Mutating a minibinder against a Varibaculum RelE/ParE family toxin

The target was a type II toxin-antitoxin system RelE/ParE family toxin from Varibaculum: MLIRFSSTKLQKSCSTQANRKRAYGSQIANSLRLRLAELQYAENMNNLLQGTGKWERLTGNFASHWSARLSGNWRLIVRPGNTTRQIEVVVEVVDIRDYH

The starting design was a 70-residue minibinder: QKPLILKVEDNVYSVKREGEKEFYFIELNENMEKIIEVFGDDSLTPEEKYEKIVELIRERAKKTLEEANQ

The predicted pose of the binder on its target:
């Protein structure tokens, strides 16, 4: 899938491994690199559930959102993006945060 | 079909259709030269360019995941 970010700050933090390490530290950055690669490789949101089991659908007010564990209580939060064509499957990175 | 626009900023690549506000981010990868070659190929339609670029992104992502499993 193609990745979009909900903010410029979030895009810059995720854009390269150096920026990921600077923003979140090496442990989270290493996990985040793999989770972003899983987003890019997957053909659709359902493919994420067939992976390492690190992706889950959220419920309640976040029912249209999906979450992956990065390290400890840190989570990557995404949602399906707008798709103008069947071949243009987009996922939006919404947040990266500590759920302590 | 509107043309695709490749944006390059600080070695970060993104793709959008002309006139659209949204950006599709392409992480910098080993296929950068191939991505630039696809954008420069005037024999390709915008749709064909998009399909080839998506395939290159997915190939790089697959390698990243394979390397992590070694």
């Amino acid at each position: 899938m193609l990745i979009r970010f909900s903010s410029t700050k979030l895009q810059k933090s995720c854009s390269t491994q150096a920026n990921r390490k600077r923003a979140y530290g090496s442990q989270i950055a290493n996990s985040l690199r793999l989770r972003l690669a899983e987003l890019q490789y997957a053909e659709n949101m359902n493919n994420l559930l067939q992976g390492t089991g690190k992706w889950e659908r959220l419920t309640g007010n976040f029912a249209s959102h999906w979450s992956a564990r990065l390290s400890g209580n840190w989570r990557l939060i995404v949602r399906p993006g707008n798709t103008t064509r069947q071949i243009e499957v987009v996922v939006e990175v919404v947040d990266i945060r500590d759920y302590h | 079909q509107k043309p695709l626009i490749l944006k390059v900023e600080d070695n970060v690549y993104s793709v959008k259709r002309e006139g659209e506000k949204e950006f599709y981010f392409i992480e910098l990868n080993e296929n950068m030269e191939k991505i630039i070659e696809v954008f420069g190929d005037d024999s390709l339609t915008p749709e064909e360019k998009y399909e080839k670029i998506v395939e290159l992104i997915r190939e790089r992502a697959k390698k990243t995941l394979e390397e992590a499993n070694q």

The binder's second helix lay across the target's helical residues L34, A37, Q40 and Y41 and reached its strand residue L2. Around this patch, binder R17, E27 and R58 formed salt bridges with target E88, R20 and E43, respectively. All structures and outcomes here were predicted rather than measured, and real binding may differ.

1. The Y50->F variant was predicted to bind more strongly than the starting design. In the binder's second helix, tyrosine had packed against target L2, I87 and E88; phenylalanine kept L2 and E88, while binder V54 lost contact with L2. Removing the hydroxyl may have spared the cost of partly burying a polar group. This mutation was carried forward.

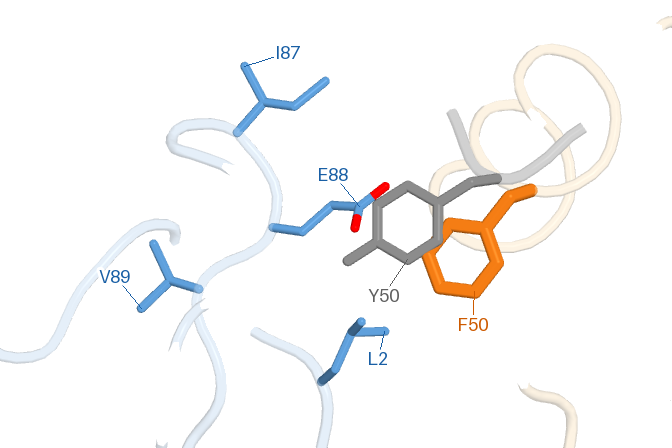
Y50->F beside target L2, I87, E88 and V89, with the old side chain gray, the new one orange and target residues blue. Each close-up shows one of several predicted models, with close polar atoms joined by dashes; some don't hold up in repeat predictions, and the text doesn't count them.

2. F50->N gave a binder predicted to be on par with the best design so far. Asparagine lost the ring's packing on target L2 and only grazed E88. Elsewhere, contacts were traded, with binder Y24 reaching target L2 and binder E22 pairing with target R4, which may have compensated. F50 stayed.

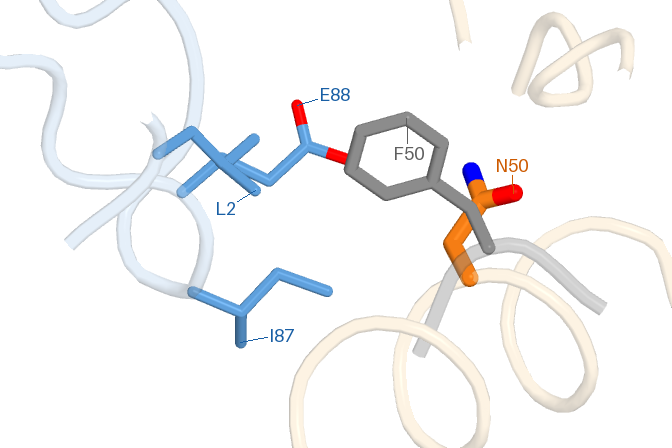
F50->N beside target L2, I87 and E88.

3. The E51->V change seemed to do nothing to predicted binding. Glutamate, in the second helix, had rested against target I87, which the shorter valine hardly reached. That contact appeared dispensable, although shifts elsewhere could have masked its loss. E51 was retained.

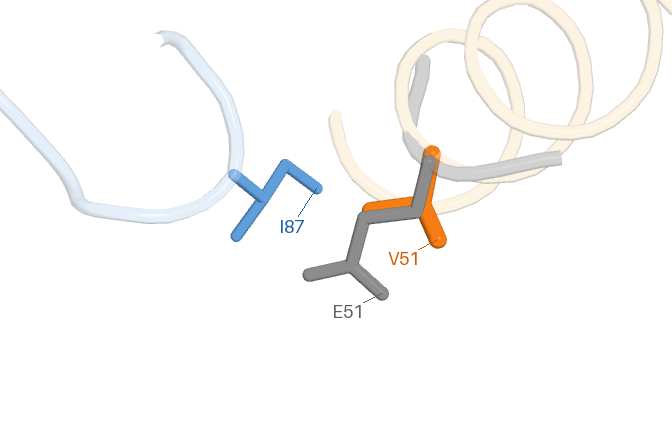
E51->V beside target I87.

4. In the E20->Q variant, predicted recognition of the target was about equal to that of the best design so far. Neither side chain made a steady target contact from this binder loop, which may explain why removing the charge mattered little. The mutation was not kept.

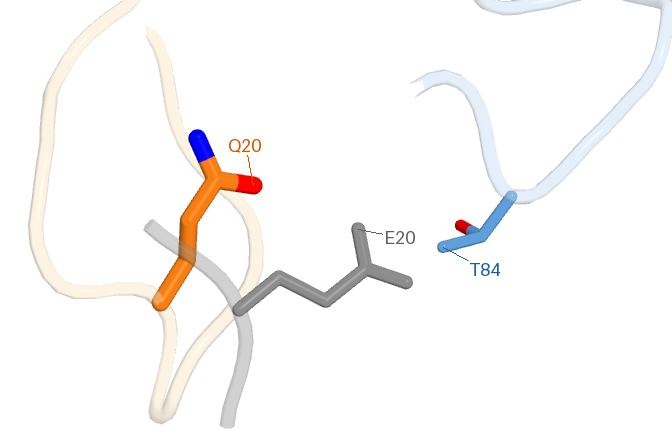
E20->Q with target T84.

5. The F23->E variant was predicted to be a stronger binder than the best design so far. This loop phenylalanine had packed against target L2 and V90, whereas glutamate only brushed I3 and R4. Binder Y24 left its earlier contacts to take over L2 and V90, and binder E22 gained a salt bridge with target R4. The benefit plausibly came from this rearrangement of the neighbors. E23 was carried forward alongside F50.

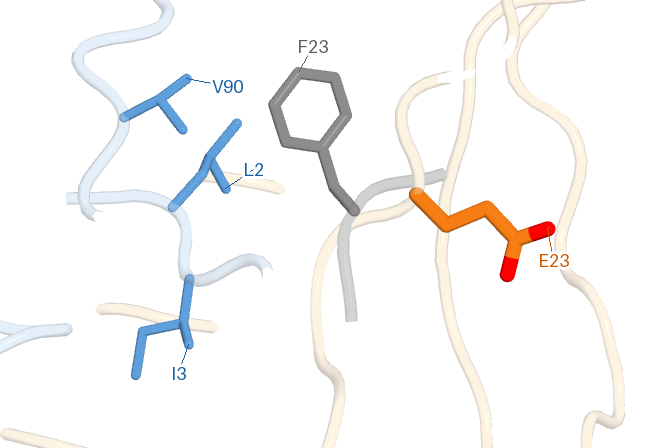
F23->E beside target L2, I3 and V90.

6. R17->E gave a binder predicted to be poorer than the best design so far. From the second strand, arginine had packed against target R85, despite their like charges, and formed a salt bridge with E88. Glutamate instead touched target I87 and hydrogen-bonded to the Q86 backbone. The binder shifted, and its F25 lost a backbone hydrogen bond to target Q40. Losing the charge pair probably contributed, and R17 stayed.

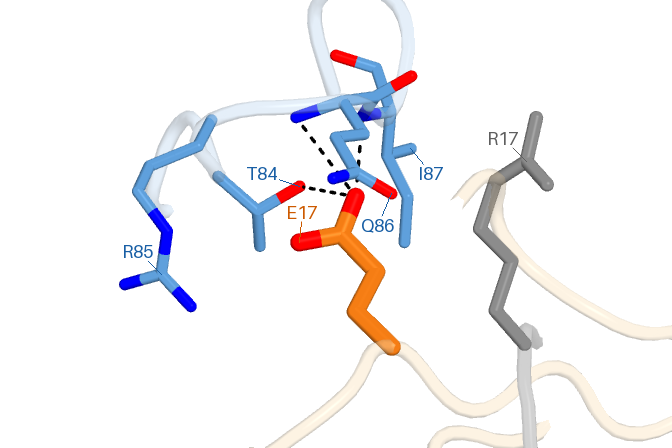
R17->E near target R85, Q86 and I87, with the old binder laid onto the new pose.

7. The R58->E change seemed to hurt predicted binding badly. From the second helix, arginine had hydrogen-bonded to the backbone of target Y41 and paired with E43. The variant could not be placed on the target with confidence. Glutamate cannot donate that hydrogen bond and would repel E43, a likely reason for the drop. R58 was retained.

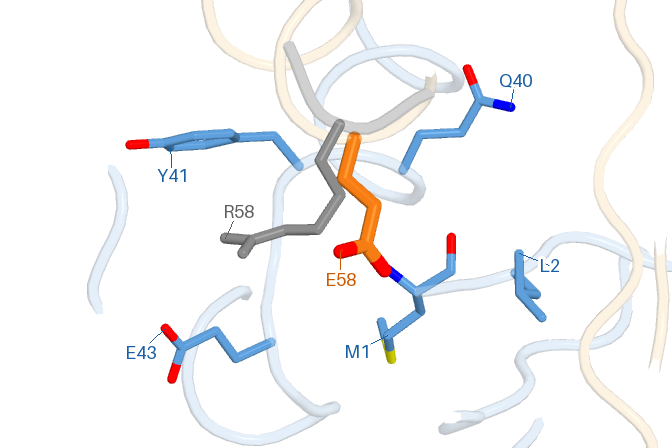
R58->E near target Q40, Y41 and E43, with the variant laid onto the earlier design's pose.

8. In the R17->W variant, predicted recognition was far poorer than in the best design so far. Tryptophan still lay against target R85 but offered no charge to E88, and the bond from binder F25 to target Q40 disappeared again. Bulk apparently could not replace the salt bridge, and the mutation was dropped.

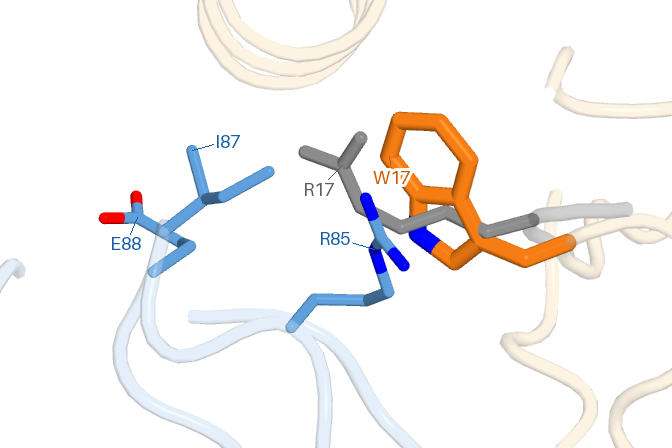
R17->W beside target R85, I87 and E88.

9. The L65->K variant was predicted to be a much weaker binder than the best design so far. Leucine, late in the second helix, had nestled against target A37, E38 and Y41. No reliable arrangement emerged with lysine. Even with acidic E38 nearby, burying a charge in this patch was probably costly. L65 stayed.

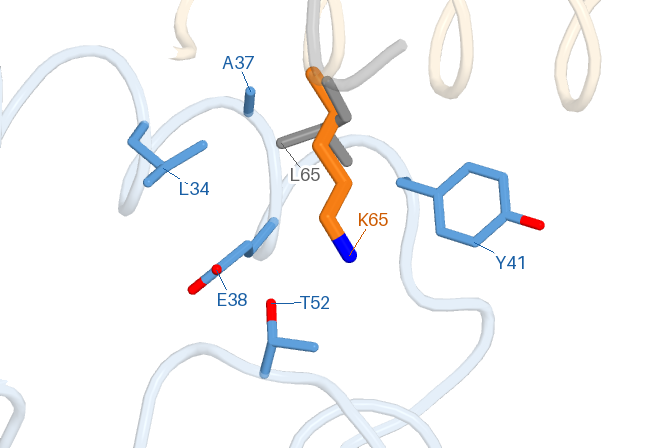
L65->K with target L34, A37, E38 and Y41.

10. E27->W gave a binder expected to be poorer than the best design so far. The loop glutamate's salt bridge with target R20 gave way to packing against I3, L36 and Q40 and a hydrogen bond to the S15 backbone. These new contacts apparently did not repay the lost charge pair, and E27 was retained.

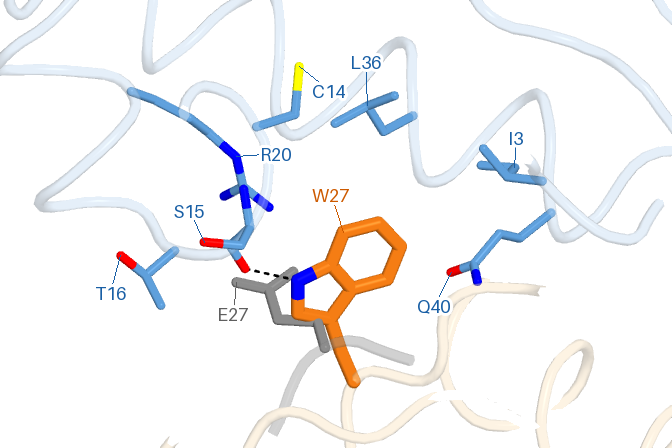
E27->W among target I3, S15, R20, L36 and Q40.

11. The E23->Y change seemed to hurt greatly in the prediction. Where glutamate had made only glancing contact, tyrosine packed against target L2, R4 and V90 and hydrogen-bonded to R4. However, binder Y24 lost target L2, and binder E22 and E20 lost their salt bridges with target R4 and R85. Together with step 5, this suggested that a ring here displaced more useful contacts made by its neighbors. E23 stayed.

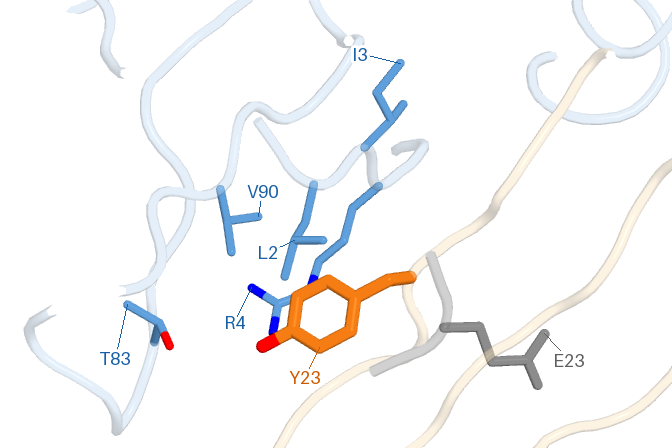
E23->Y beside target L2, R4 and V90.

12. In the Y24->H variant, computed recognition was poorer than in the best design so far. Both rings reached target L2 and V90 from the binder loop, but binder F25 lost its backbone hydrogen bond to target Q40. The smaller, more polar histidine may also have covered these nonpolar residues less well. Y24 was retained.

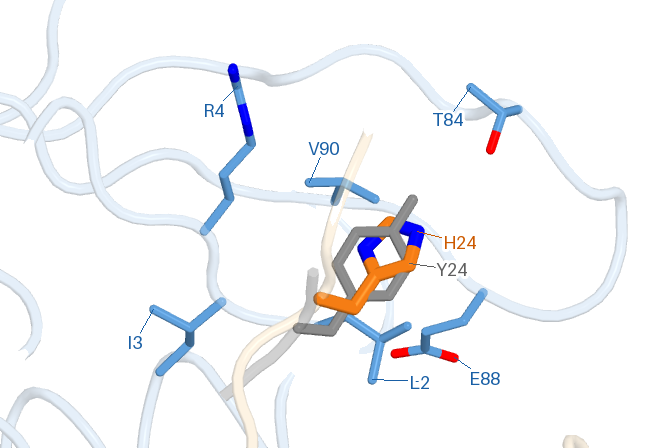
Y24->H beside target L2, R4 and V90.

13. The E27->K variant was predicted to bind far more weakly than the best design so far. Glutamate had paired with target R20, and with lysine the binder's position became uncertain. Replacing attraction with repulsion could explain a larger loss than with the neutral tryptophan of step 10. The mutation was dropped.

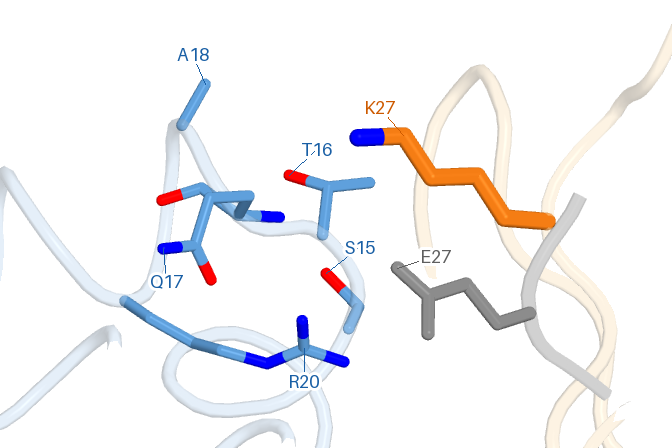
E27->K near target S15, T16 and R20, with the variant laid onto the earlier design's pose.

14. R17->Y gave a binder modelled as poorer than the best design so far. Tyrosine kept contact with target R85 but lost the salt bridge with E88. The binder shifted, separating its E51 from target I87 and breaking the bond from its F25 to target Q40. Acidic and aromatic replacements alike pointed to the value of pairing with E88, and R17 stayed.

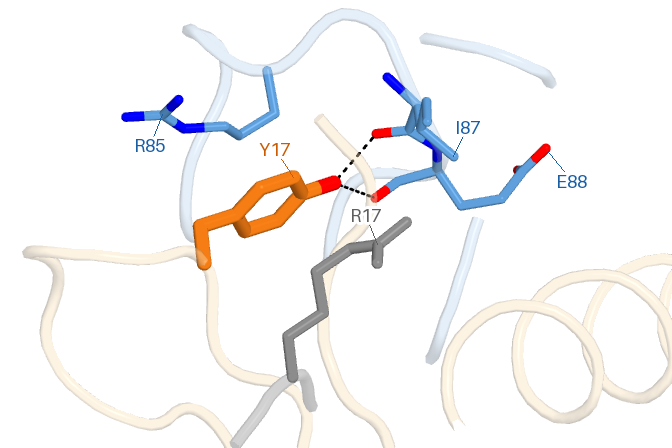
R17->Y near target R85, I87 and E88, with the old binder laid onto the new pose.

15. The V15->F change seemed to help predicted binding. Valine, in the second strand, had no consistent contact with the target, whereas phenylalanine reached target L2. Binder V12 also gained packing against target Q11 and K12, although binder R17 no longer leaned on target R85. The larger side chain probably filled unused nonpolar space beside L2. This mutation was carried forward.

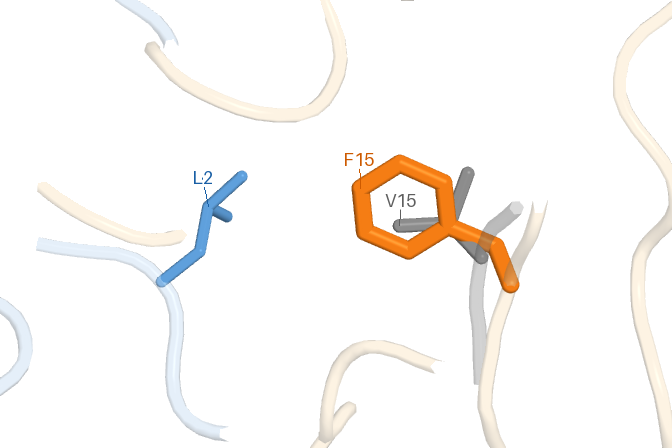
V15->F beside target L2.

16. In the T64->L variant, predicted recognition roughly matched that of the best design so far. Threonine, in the second helix, had touched target A37; leucine kept that contact and added R33. The extra packing brought no clear gain, perhaps because it involved a flexible, charged side chain. T64 was retained.

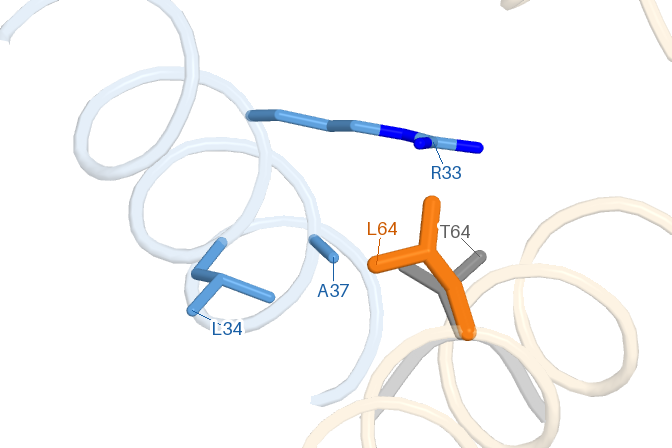
T64->L beside target R33, L34 and A37.

The best design overall carried V15->F/F23->E/Y50->F and had a confidently modelled interface. It was predicted to bind far better than the starting design: QKPLILKVEDNVYSFKREGEKEEYFIELNENMEKIIEVFGDDSLTPEEKFEKIVELIRERAKKTLEEANQ

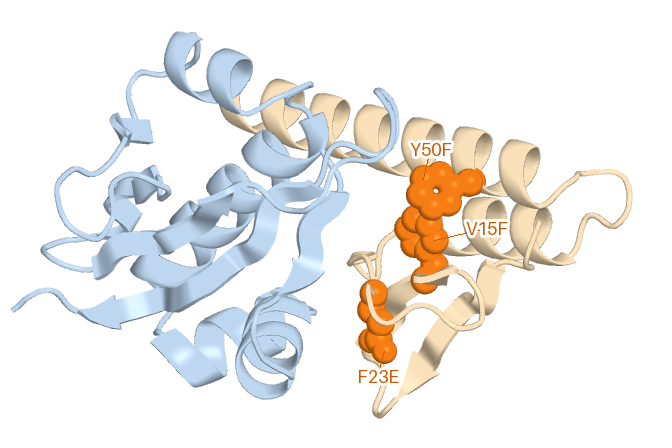
The whole final complex, with the target pale blue, the binder pale orange and the side chains of V15->F/F23->E/Y50->F as orange spheres.

For this target, the predictions favored nonpolar cover around its L2, supplied by binder F15, Y24, F50 and V54. Phenylalanine did better than valine at binder position 15, and tyrosine better than histidine at 24, while position 50 accepted asparagine about as well as phenylalanine. At position 23, glutamate was favored over aromatic rings, apparently because it left binder Y24 free to cover target L2 and V90 and binder E22 free to pair with target R4.

The predictions also favored leucine at binder position 65, against target A37, E38 and Y41, and complementary charges around the site: arginine at 17 for target E88, glutamate at 27 for target R20, and arginine at 58 for target E43 and the Y41 backbone. Binder positions 20, 51 and 64 tolerated the one substitution each received. The changes to avoid were reversing the charges at 17, 27 or 58, trading the salt bridges at 17 or 27 for aromatic bulk, putting lysine at 65, and crowding the loop with a ring at 23.